The target is large ribosomal subunit protein bL9, from bacteria.

Target sequence: MKVILAKNVANLGDIGAIKEVAEGFARNYLIPRGFAYMASENSVKQVEKIRLKYIEKKGRILQKAQALAQKISEMELNIARSAHDENKLFGSVGESEIAGALKEKGIELDRKQIELSTPIKELGIYEVKVKLHPEVTAALKVWVTPKE

Starting binder sequence: SRRARIERRMRIVLADMREIQAKQEAVRNGPPSSDSDDVADYLEFQMAFAKVFKGEVEGDMAALQ

None of these binders was made or assayed; their structures and binding effects are all computed predictions.

## Variant 1: Q21->N

The starting design served as the first parent. Q21->N shortened a side chain in the binder's first helix that had no steady contact with the target. The variant ranked about level with the parent, which was kept. N21 made no lasting contact either, so the exchange of one amide for another probably mattered little to the interface.

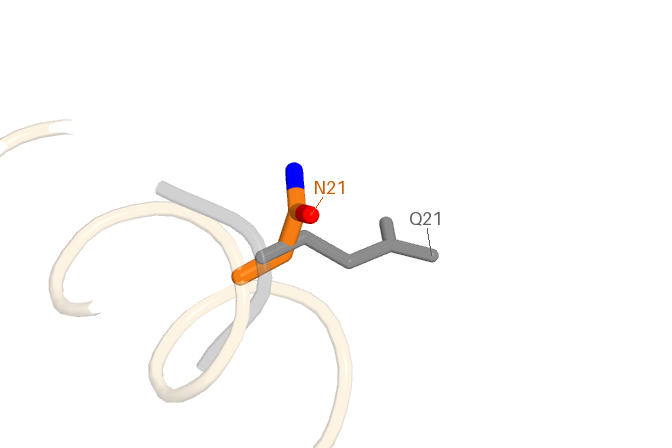
Q21->N, with the old side chain gray and the new one orange; target residues, blue in close-ups, are too distant to be drawn here. Here and below, any dashes link polar atoms that lie close in one sampled model; the text follows the consensus of the predictions, so the two can differ.

## Variant 2: R9->Q

R9->Q removed a positive charge from the first helix, where the arginine only grazed target I31 and M38. Predicted binding was essentially unchanged, and the edit was set aside. The glutamine had no stable partner on the target, which suggested that the arginine's glancing contacts had been worth little.

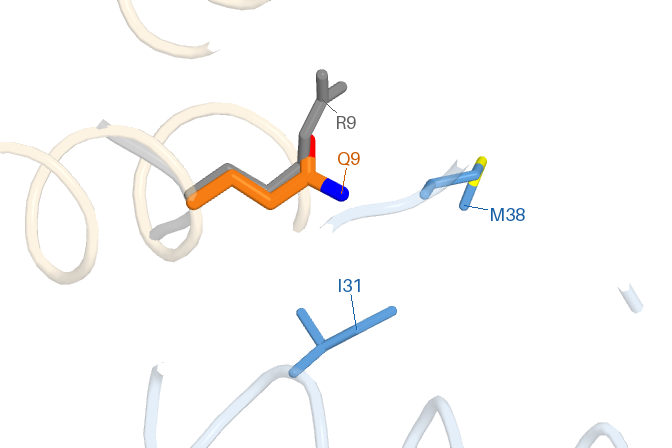
R9->Q beside target I31 and M38.

## Variant 3: F49->L

In the binder's second helix, F49 lay against a largely nonpolar patch formed by target I4, L5, A6, I15, G16 and V47. F49->L replaced its ring with a smaller, branched side chain. This variant was predicted to bind more tightly and became the parent.

L49 touched target I15, V47 and I50. Nearby, binder Q46 settled against target I15, while binder F53 lost contact with target V47. The leucine reached less of the target than the ring had, so its advantage may have been a more comfortable fit among aliphatic side chains.

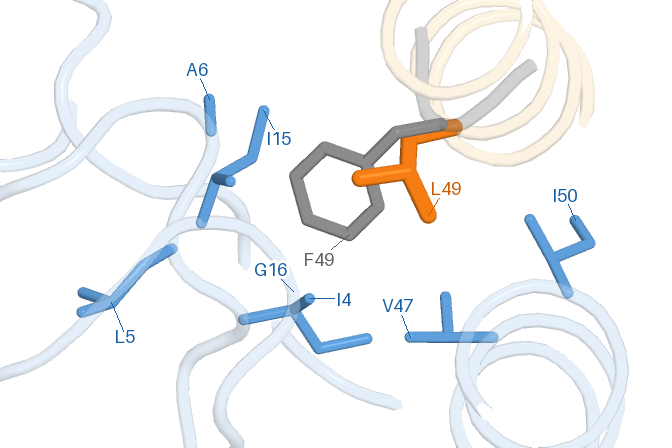
F49->L among target I4, L5, A6, I15, G16, V47 and I50.

## Variant 4: F53->V

One helical turn along, F53->V removed a ring that rested on target I4, A6 and Y37. The score did not distinguish the variant from the parent, so F53 stayed. Valine reached only target Y37, but contacts appeared elsewhere, including a hydrogen bond from binder Y42 to the backbone of target N8. Either these offset the loss or the ring had contributed little.

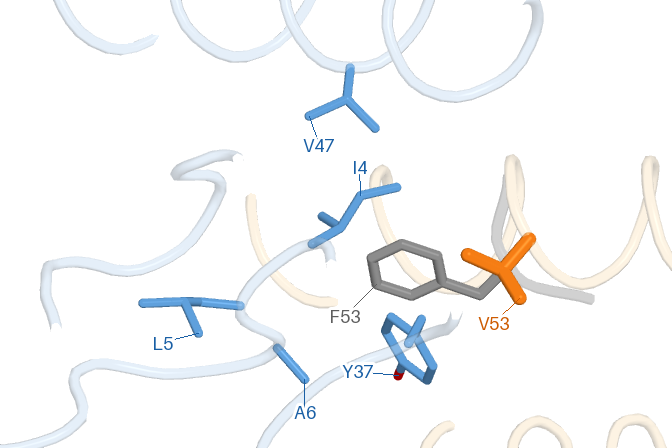
F53->V with target I4, L5, A6, Y37 and V47.

## Variant 5: V52->P

V52->P altered a second-helix residue that sat against target S43 and Q46. The result was a poorer predicted binder, and valine was retained. Proline touched target Q46 and I50, and binder E56 no longer packed against target S43. Proline lacks the amide hydrogen needed for a helical hydrogen bond, so local strain in the helix was a likely cause.

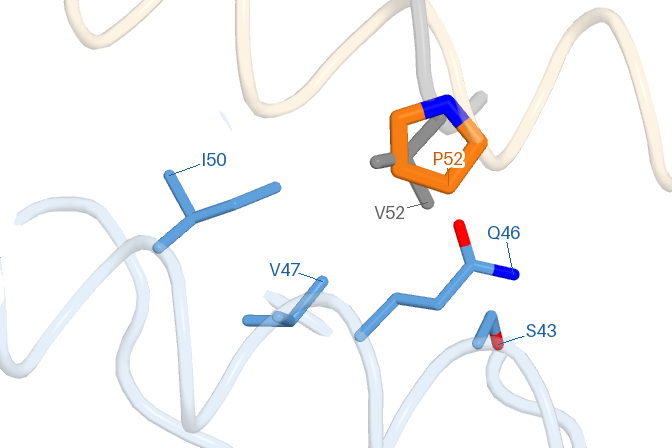
V52->P near target S43, Q46, V47 and I50.

## Variant 6: F45->Y

F45->Y added a hydroxyl to a second-helix ring nestled against target I50, R51 and Y54. The variant ranked better and became the parent, carrying both L49 and Y45.

Tyrosine preserved the ring's contacts and formed a hydrogen bond to the backbone of target I15. Binder Y42 also gained contact with target Y54. The site appeared to suit a side chain that could fill the same space as phenylalanine while offering a polar tip to the target backbone.

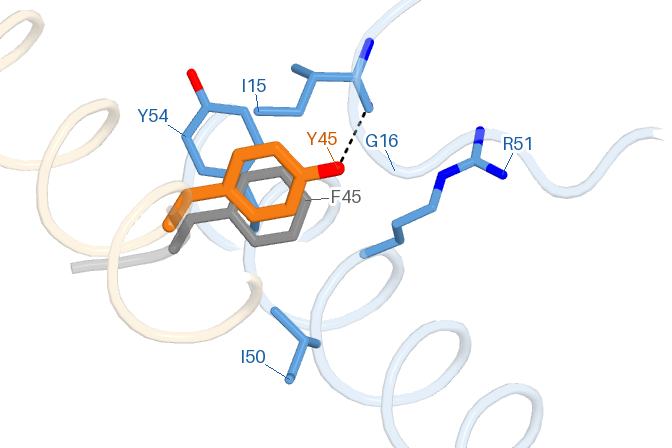
F45->Y with target I15, G16, I50, R51 and Y54.

## Variant 7: L49->P

L49->P replaced the leucine that met target I15, V47 and I50. Predicted binding was far weaker, and the parent stood. Proline retained only target V47, and the losses spread along the helix: binder D41, Y42 and F53 lost their packing against target K57, I15 and I4, respectively. The edit probably both removed useful nonpolar surface and distorted the helix that presented the neighboring side chains.

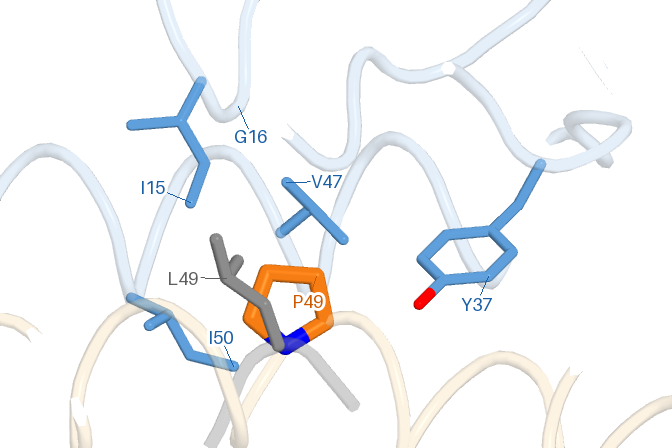
L49->P with target I15, G16, Y37, V47 and I50.

## Variant 8: Y45->G

Y45->G deleted the side chain that lay against target I50, R51 and Y54 and hydrogen-bonded to the backbone of target I15. The variant was far inferior by the score and was dropped.

Glycine scarcely reached target I50, Y54 and I55. The binder shifted on the target, and its D38 formed salt bridges with target K57 and R60. These evidently could not make up for the missing ring, and the flexibility of glycine may also have destabilized the helix.

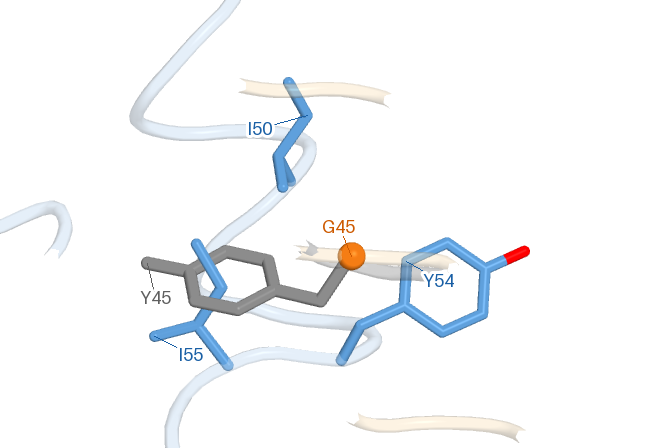
Y45->G near target I50, Y54 and I55, with the old binder superimposed on the new pose.

## Variant 9: A48->I

A48->I enlarged a small second-helix residue in contact with target I50. This variant ranked worse, so alanine remained. Isoleucine still touched only target I50, while binder L49 lost its contact with that residue and binder Y42 and F53 lost theirs with target Y54 and A6, respectively. Although binder E56 gained hydrogen bonds to target S43, the extra bulk seemed to disturb the surrounding packing.

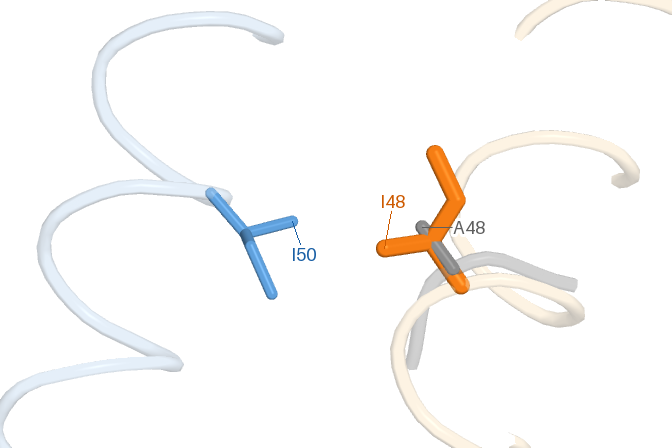
A48->I beside target I50.

## Variant 10: D41->A

Early in the second helix, D41 lay against target K57 and formed a salt bridge with it. D41->A removed the carboxylate. The variant was a better predicted binder, and A41 joined Y45 and L49 in the parent.

Alanine still touched target K57. Binder S34 gained contacts with target K131 and H133, and binder D37 with target I61, although binder E56 lost its hydrogen bond to target S40. An exposed salt bridge often contributes little because both charges are already well solvated. Alanine also favors helix formation, and it may have let this end of the helix settle closer to the target.

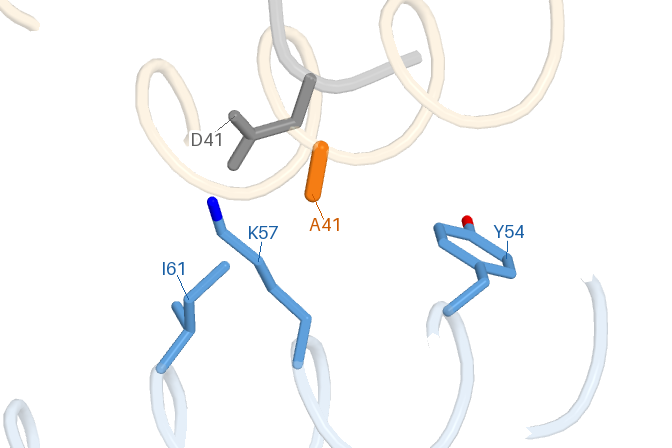
D41->A with target Y54, K57 and I61.

## Variant 11: E56->N

E56->N put a shorter, neutral residue late in the second helix, where glutamate touched target S43. The ranking hardly moved, and the edit was not kept. Asparagine merely brushed target Y37 and M38, suggesting that neither the charge nor the original contact was important in this parent.

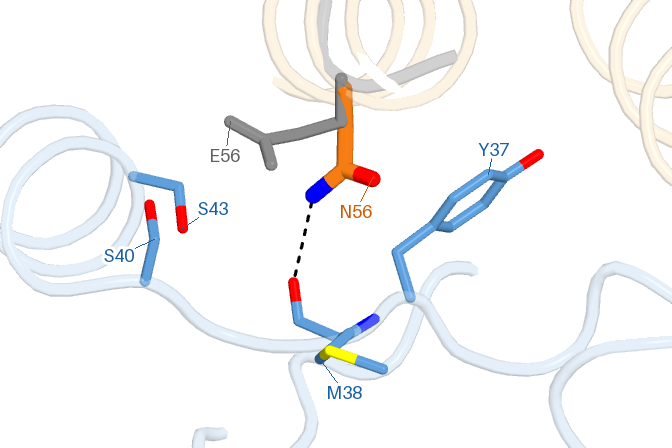
E56->N near target Y37, M38, S40 and S43.

## Variant 12: R9->E

R9->E reversed the charge of a residue that now made only faint contact with target I31 and Y37. The variant was neither superior nor inferior by the score, leaving the parent in place. Glutamate packed against target I31, binder V13 met target Y37, and binder E56 regained its hydrogen bond to target S40. The sign of the charge at this peripheral site apparently mattered little.

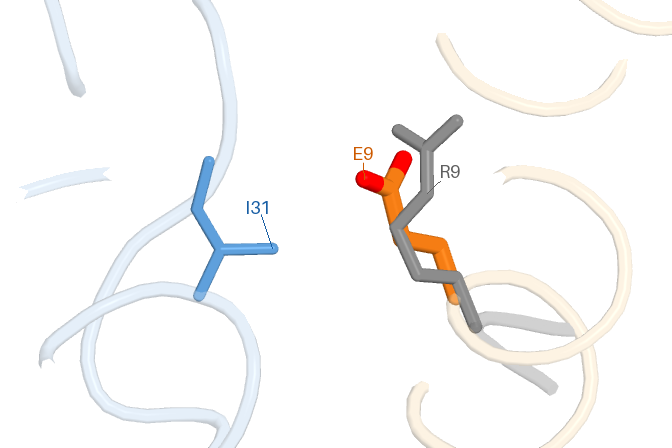
R9->E beside target I31.

## Variant 13: Y45->K

Y45->K substituted a flexible, positively charged chain for the ring that contacted target I50, R51 and Y54 and bonded to the backbone of target I15. The variant was predicted to bind much more weakly and was discarded.

Lysine kept the backbone hydrogen bond and touched target I15, I50 and Y54, but not R51. Binder Y42 lost contact with target Y54, and binder D16 lost its salt bridge to target K7. The hydrogen bond alone was therefore insufficient. The position probably needed a broad aromatic face, and a positive charge near target R51 may have added a penalty.

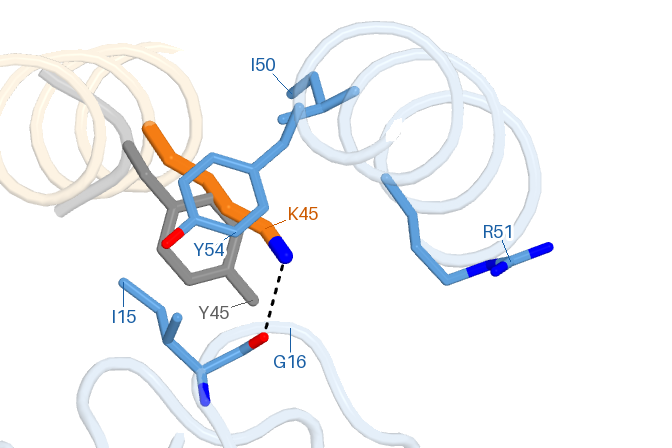
Y45->K with target I15, G16, I50, R51 and Y54.

## Variant 14: P32->A

In the loop between the binder's helices, P32->A replaced a proline that rested on target D110. Predicted binding stayed about the same, and the parent was unchanged. Alanine only skimmed target D110 and Q113, so neither the proline's contact nor its rigidity seemed essential.

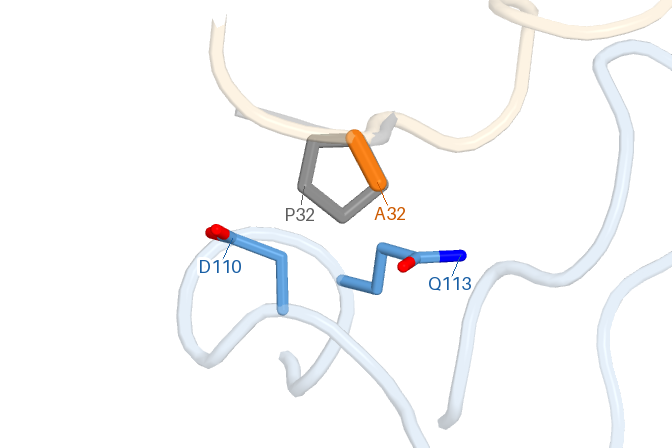
P32->A near target D110 and Q113.

## Variant 15: S34->V

S34->V placed a nonpolar side chain in the same loop, where serine touched target K131 and H133. The variant ranked alongside the parent and was not adopted. Valine kept those contacts and added target Q113, L132 and P134. The contacts did not explain why this wider footprint brought no gain.

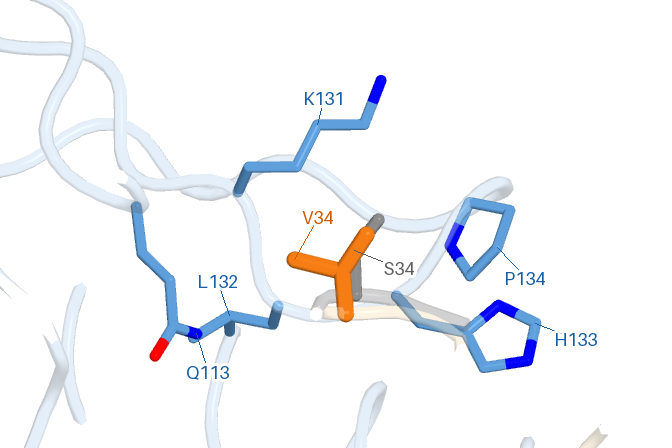
S34->V with target Q113, K131, L132, H133 and P134.

## Variant 16: S34->I

S34->I put a larger branched residue in place of the serine next to target K131 and H133. It gave a comparable predicted binder, and serine again stayed. Isoleucine reached the same target residues as valine had, and binder E56 hydrogen-bonded to target S40. This partly polar patch may have offered little reward for added hydrocarbon.

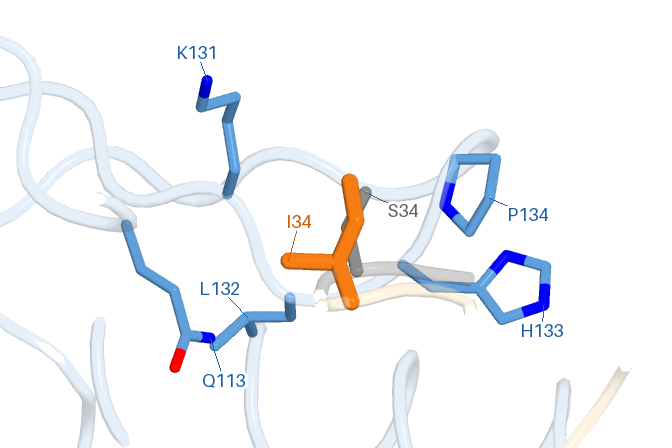
S34->I with target Q113, K131, L132, H133 and P134.

## Variant 17: R9->T

R9->T exchanged the long arginine, only just in reach of target I31 and Y37, for a short polar residue. No clear change in predicted binding followed, and the parent was retained. Threonine and binder V13 both met target Y37, while binder I12 met target P32. Together with the glutamine and glutamate variants, this suggested that position 9 was tolerant of changes in both length and charge.

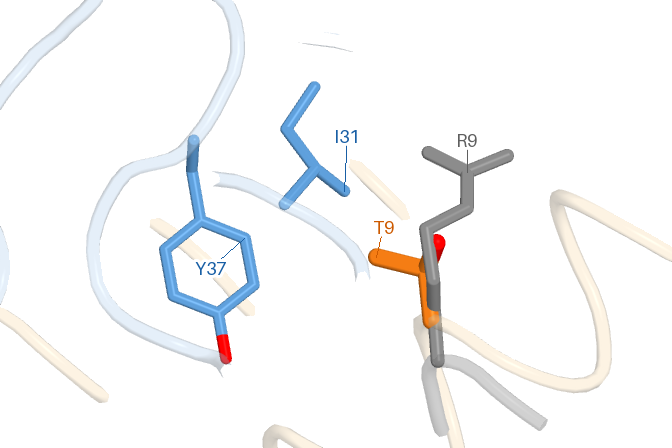
R9->T beside target I31 and Y37.

## Variant 18: S34->Y

S34->Y introduced an aromatic ring at the loop position that contacted target K131 and H133. The variant ranked about the same as the parent and did not replace it. Tyrosine covered target Q113, K131, L132, H133 and P134, and binder R8 gained a hydrogen bond to the backbone of target P32. As with valine and isoleucine, extra contact from this loop appeared to add little.

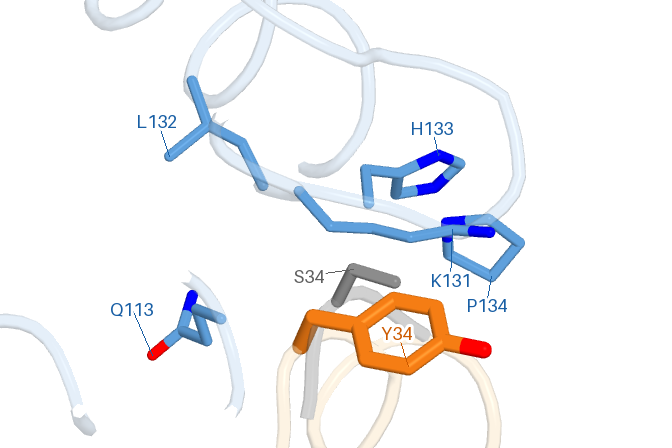
S34->Y with target Q113, K131, L132, H133 and P134.

## The resulting design

The best design combined F49->L, F45->Y and D41->A, all in the second helix, and ranked far better than the starting binder.

Final binder sequence: SRRARIERRMRIVLADMREIQAKQEAVRNGPPSSDSDDVAAYLEYQMALAKVFKGEVEGDMAALQ

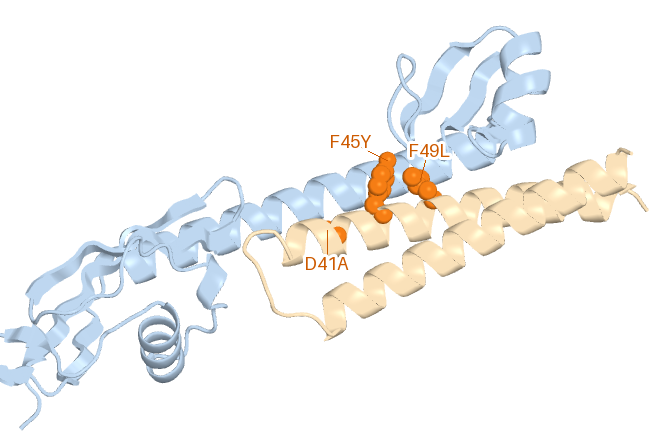
The whole final complex, with the target pale blue, the binder pale orange and the side chains that differ from the start shown as orange spheres.

The predictions favored a binder that laid an unbroken helix across target I15, V47, I50, R51, Y54 and K57, with binder positions 45 and 49 at the heart of the interface. Position 45 called for an aromatic ring, preferably a tyrosine able to hydrogen-bond to the backbone of target I15. At position 49, leucine suited the aliphatic patch better than phenylalanine. Small side chains were preferred alongside: alanine ranked above isoleucine at 48, and above aspartate at 41 despite the loss of a salt bridge.

Binder positions 9, 21, 32, 34, 53 and 56 tolerated the edits tried without gaining from them. The choices to avoid, by these predictions, were proline at 49 or 52, added bulk at 48, and glycine or lysine in place of the ring at 45.